Mutations in a minibinder designed against a DUF4262 domain-containing protein

The target, a DUF4262 domain-containing protein from Geodermatophilaceae: MTTDPQTIAWLDQEDAHLATVVRQSRFAVQYVGSGEEPGEPAFGYTVGLFGLGHPELVMVGLGPERTHALLGEVAAMVVDGRDLVPGELVSWDGWAGRLHVEVCPNPGEVLFAANRFYQRPAEYSVPAYQLAWPHCDGVFPWEAGYPCGPECQPRPGTWRA

The starting minibinder: GPDYHLVMVYIGEDYILINHITDDDNEYYLFDLEKGEVRELTEEEFEEELERYREEKRRRRRR

The site on the target comprised a strand from Ala28 to Val32, its flanking loops, a helical stretch from Gln6 to Ser25, and the helical residues Pro64 and His68. All structures and binding outcomes described here were computed, not measured. Each design was made from, and compared with, the template, meaning the best design up to that point. Mutations always refer to the binder.

The first design carried Lys57His, in the binder's helix. The starting sequence could not be placed reliably on the target, so the lysine had no assignable contacts. Predicted binding was improved, and this design became the template. His57 hydrogen-bonded to the target's Ser34 and Gly35 backbone, suggesting that it helped anchor the helix to that loop.

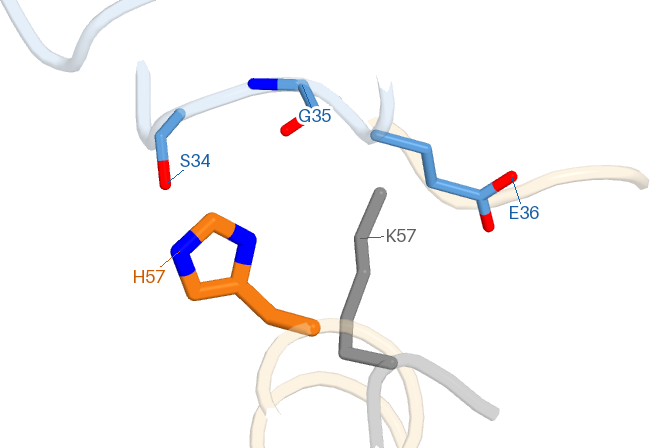
Lys57His beside target Ser34, Gly35 and Glu36, with the old side chain gray, the new one orange and target residues blue. Each close-up shows one of several predicted models, with close polar atoms joined by dashes; some don't hold up in repeat predictions, and the text doesn't count them.

Phe31Ile + Glu37Ser replaced a phenylalanine resting against target Thr7 and a glutamate near the similarly charged target Asp4. Predicted binding was unchanged, and the template was kept. Ile31 lay against target Trp10, and Ser37 removed the charge repulsion, without net benefit.

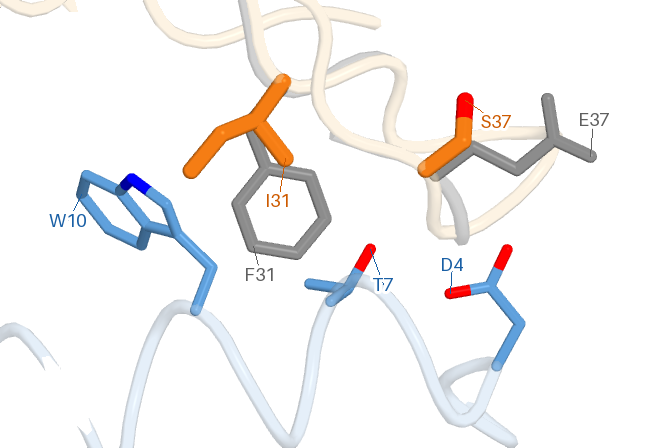
Phe31Ile + Glu37Ser with target Asp4, Thr7 and Trp10.

In His5Asn + Val7Thr, the histidine had touched target Val21 and the valine target Gln30, and both had made backbone hydrogen bonds to the target strand. The predicted gain was large, and both mutations entered the template. Thr7 kept the valine's contacts. Asn5 retained the backbone pairing, met target Ala28, and added hydrogen bonds to the target's Phe27 backbone and His68. An amide can both donate and accept hydrogen bonds, making Asn5 the likelier contributor, although neither mutation was tested alone.

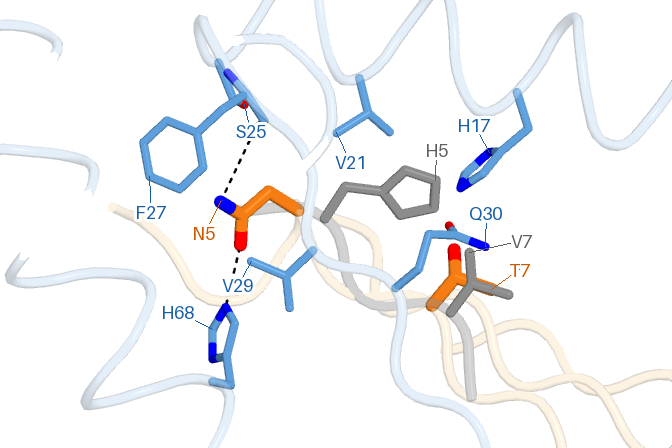
His5Asn + Val7Thr with target Val21, Phe27, Val29, Gln30 and His68.

Asp3Pro + Val9Ile altered an aspartate that grazed target His68 and a valine whose backbone paired with target Tyr31 and Gly33. There was no change in predicted binding, and neither was adopted. Ile9 preserved the pairing, and the Pro3 backbone hydrogen-bonded to target His68.

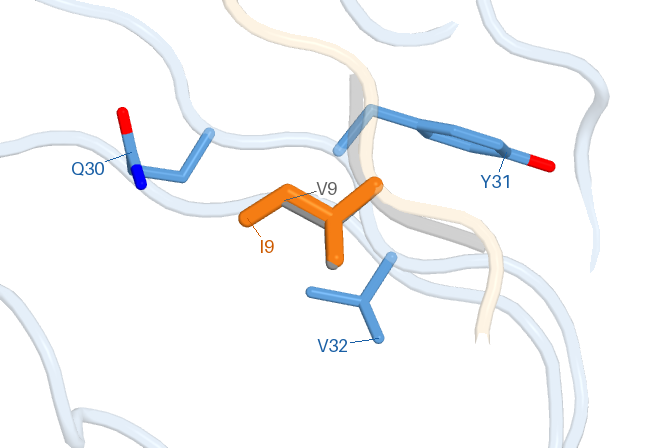
Val9Ile with target Gln30, Tyr31 and Val32.

Asp3Pro was then tested alone, again replacing the marginal contact with target His68. Predicted binding stayed level and the template stood. The new backbone hydrogen bond recurred, perhaps offset by the loss of one between binder Arg61 and target Ser34.

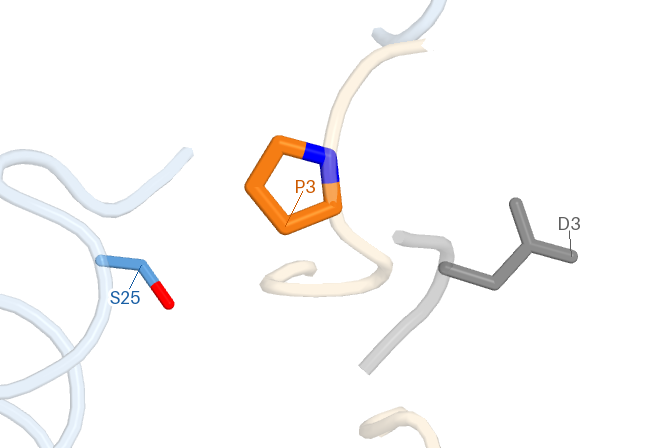
Asp3Pro near target Ser25, with the old binder laid onto the new pose.

Val9Gly + Thr22Asp + Tyr53Trp changed the strand-pairing valine, a threonine that brushed target His17, and a tyrosine hydrogen-bonded to the target's Ser34 backbone. The design was predicted to bind far more weakly and was discarded. It had no dependable placement on the target. Flexible glycine may have destabilized the pairing strand, but the three effects could not be separated.

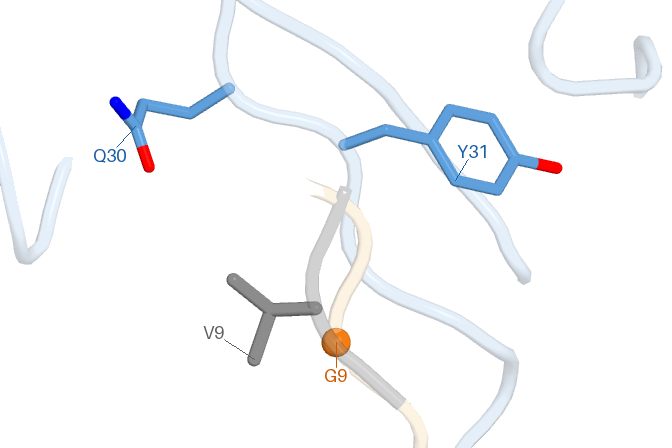
Val9Gly with target Gln30 and Tyr31.

Asn5Lys + Leu6Phe + Tyr10Met replaced the hydrogen-bonding asparagine, a leucine against target Val29 and His68, and a tyrosine against target Tyr31 and Gly33. Predicted binding was sharply reduced, so none was retained. The binder shifted: Lys5 kept only its backbone pairing, Met10 made little contact, and Phe6 also reached target Tyr31 and Pro64. The lost asparagine bonds, the lost tyrosine packing or the bulkier Phe6 could each have contributed.

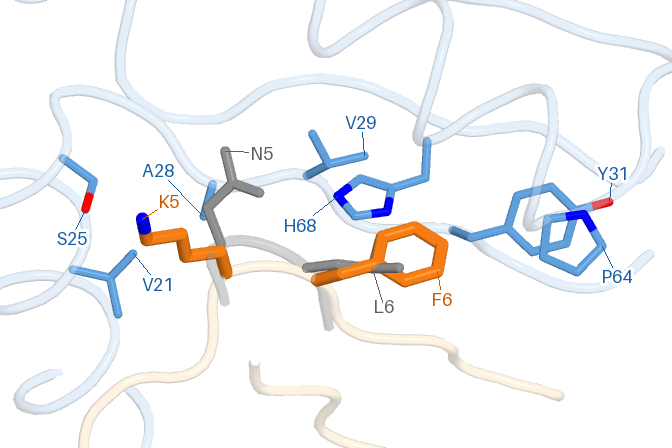
Asn5Lys + Leu6Phe with target Ala28, Val29, Tyr31, Pro64 and His68.

Phe31Leu removed a ring that, in this template, lay against target Thr7 and Trp10. Predicted binding was weaker, and the phenylalanine stayed. Leu31 reached only Trp10, and binder Asn5 lost its bonds to target Phe27 and His68. The ring may have steadied the arrangement needed for those bonds, which would fit the tolerance of Phe31Ile + Glu37Ser before Asn5 was present.

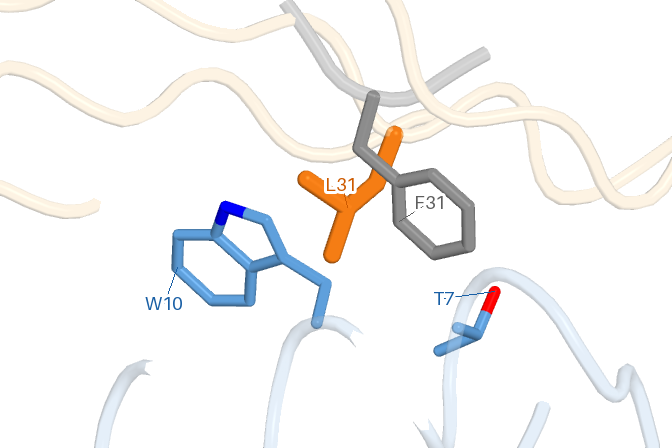
Phe31Leu with target Thr7 and Trp10.

Val9Ile + Leu33Lys + Arg60Ala changed the strand-pairing valine, a leucine with no consistent target contact, and an arginine salt-bridged to target Glu36. This design was expected to be a stronger binder and became the template. Ile9 kept the pairing, and Lys33 only skimmed target Gln6. The salt bridge was gone, but Ala60 and binder His57 both lay against Glu36. The smaller residue may have let the helix settle against the loop, though no single mutation could be credited.

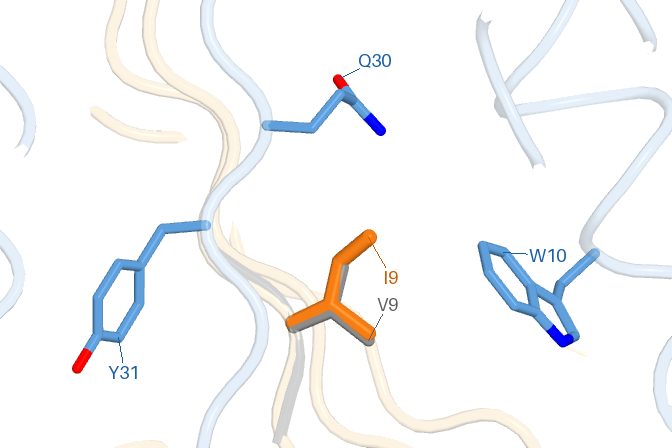
Val9Ile with target Trp10, Gln30 and Tyr31.

Asn5Asp + Lys33Tyr replaced the asparagine bonded to target Phe27 and His68 and the lysine at the edge of target Gln6. A large predicted loss followed, and the template was kept. Asp5 touched target Val21 but made neither bond, and Tyr33 found no lasting contact. Aspartate matches asparagine in size but is charged and cannot donate a side-chain hydrogen bond, which probably mattered here.

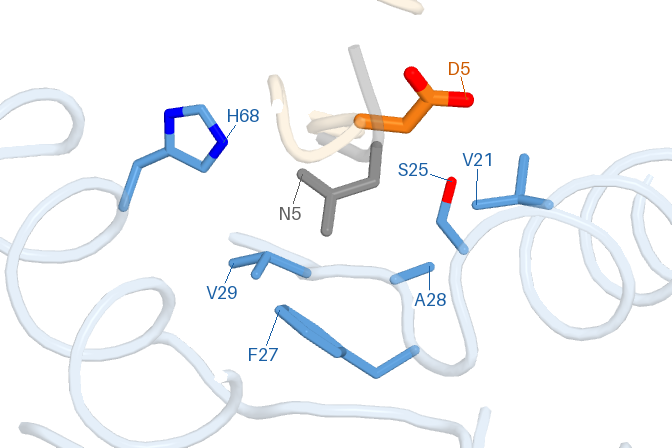
Asn5Asp with target Val21, Phe27, Ala28, Val29 and His68.

In Met8Ile + Glu34Lys + Lys35Thr, the methionine had rested on target Tyr31 and Pro64, the glutamate had grazed target Gln6, and the lysine had no regular partner. Predicted binding was reduced and the design was dropped. Ile8 kept the methionine's partners, and the two loop positions remained peripheral. Binder Asn5, however, lost its contacts with target Ala28 and His68, suggesting a disturbance along the strand.

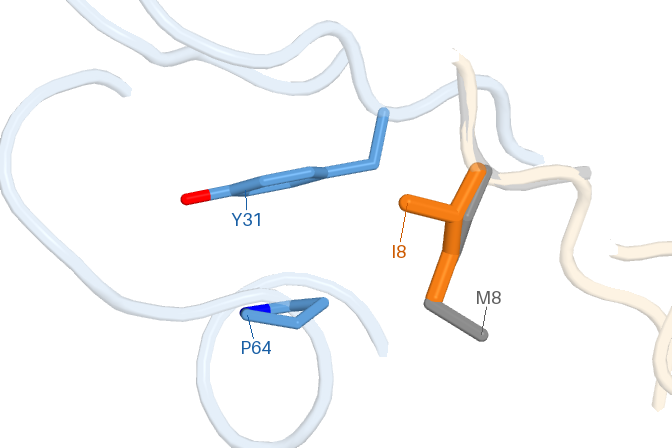
Met8Ile with target Tyr31 and Pro64.

Asn5Leu + Ile9Leu changed the hydrogen-bonding asparagine and the isoleucine paired with target Tyr31 and Gly33. Predicted binding was much weaker, and neither was carried forward. The binder moved, with Leu5 against target His17, Val21 and Ala28, and Leu9 against target Gln30 and Val32. The added packing apparently could not replace the asparagine's hydrogen bonds, though leucine's lower preference for strands may also have counted at position 9.

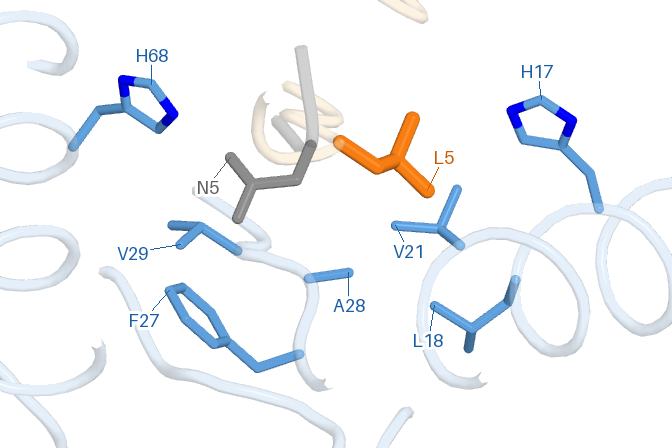
Asn5Leu with target His17, Val21, Phe27, Ala28 and His68.

Met8Ile + Tyr29Ser + His57Gln replaced the methionine on target Tyr31 and Pro64, a tyrosine against target Gln13, and the histidine lying along target Ser34 to Glu36. Predicted binding was about the same, leaving the template in place. Ile8 kept both partners, Ser29 lost touch with the target, and Gln57 still hydrogen-bonded to Ser34. Another polar residue thus seemed able to serve at position 57.

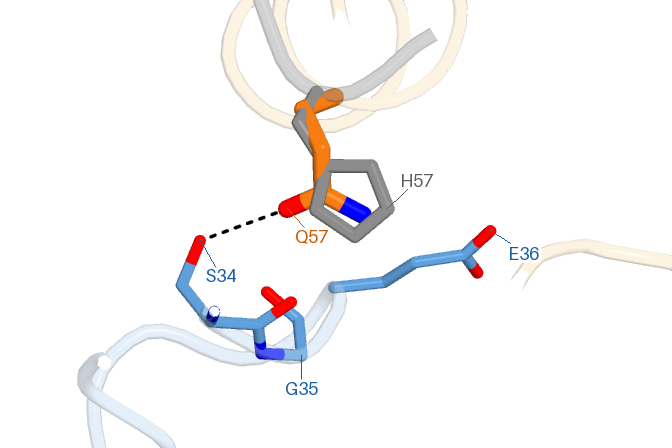
His57Gln with target Ser34, Gly35 and Glu36.

Tyr53Trp, on its own, replaced the tyrosine bonded to the target's Ser34 backbone. Predicted binding was unaffected, and the mutation was not adopted. Trp53 lay against target Gly33 instead, so the hydrogen bond appeared dispensable. This pointed to Val9Gly or Thr22Asp in the earlier design containing Trp53, although the template had since changed.

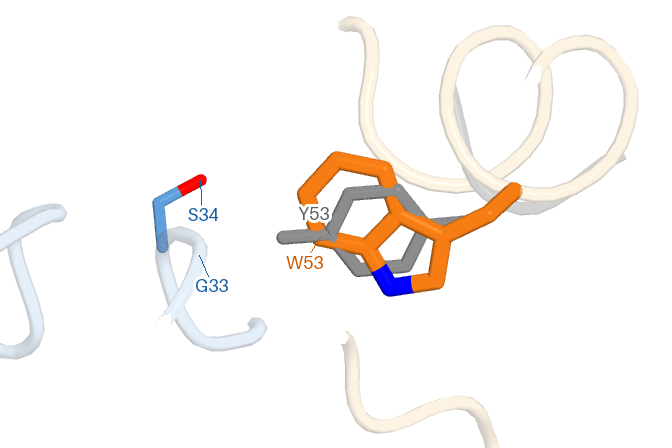
Tyr53Trp with target Gly33 and Ser34.

Met8Ile was next made alone, at the contact with target Tyr31 and Pro64. The design was predicted to bind more weakly, so the methionine remained. Ile8 touched the same residues, but binder Asn5 lost its contacts with target Phe27 and Ala28. The rigid, branched side chain may have nudged the strand. The contacts did not explain why it had been tolerated alongside Tyr29Ser + His57Gln.

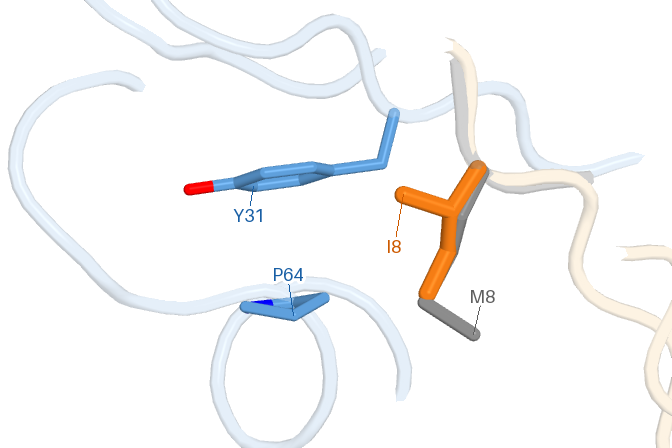
Met8Ile with target Tyr31 and Pro64.

Lys35Thr changed a loop lysine that had no persistent target contact. Predicted binding was unchanged and the template was retained. Thr35 only brushed target Gln6, consistent with Met8Ile having driven the predicted loss when the two were combined with Glu34Lys.

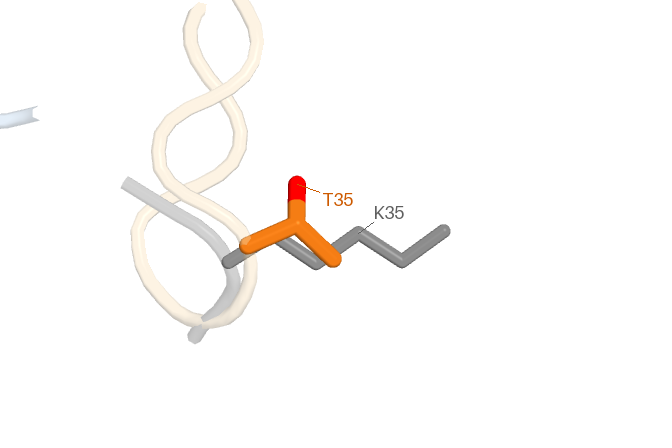
Lys35Thr, with no target residue close enough to be drawn.

Tyr53Arg replaced the tyrosine hydrogen-bonded to the target's Ser34 backbone. It brought neither a predicted gain nor a loss and was not adopted. Arg53 made the same bond, and the position appeared to accept varied large side chains.

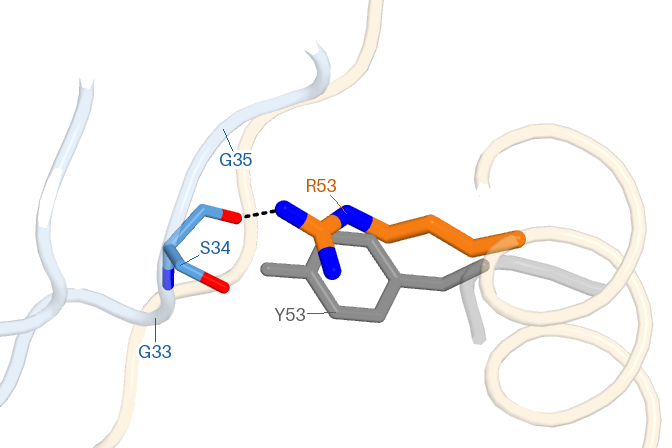
Tyr53Arg with target Gly33, Ser34 and Gly35.

The best design overall carried His5Asn + Val7Thr + Val9Ile + Leu33Lys + Lys57His + Arg60Ala. It had a confidently modelled interface and was predicted to bind far more tightly than the starting design.

Its sequence: GPDYNLTMIYIGEDYILINHITDDDNEYYLFDKEKGEVRELTEEEFEEELERYREEHRRARRR

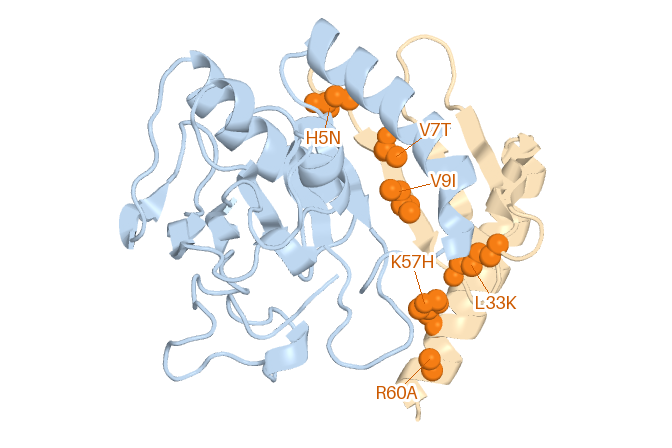
The final complex, with the target pale blue, the binder pale orange and side chains that differ from the start as orange spheres.

The predictions favored a binder that paired backbone to backbone with target Val29, Tyr31 and Gly33, through Asn5 and the strand-favoring Thr7 and Ile9. Position 5 appeared to need a small neutral amide reaching target Phe27 and His68. Designs with lysine, aspartate or leucine there, or glycine or leucine at position 9, all showed large predicted losses, though always with other mutations present. Along the same binder strand, Leu6 covered target Val29 and His68, and flexible methionine was preferred to isoleucine at position 8, against target Tyr31 and Pro64.

On one side of this pairing, binder Ile16, Ile18, Phe31 and Val38 formed a hydrophobic surface against target Trp10, with phenylalanine favored over leucine at position 31, while binder His20 hydrogen-bonded to target Glu14. At the target's Ser34 to Glu36 loop, the predictions favored a hydrogen-bonding residue such as histidine at binder position 57 and did not require a salt bridge from position 60. Binder positions 3, 35 and 53 tolerated the substitutions tried. The changes to avoid were chiefly those that disturbed the strand pairing or the Asn5 hydrogen bonds, even when they added packing.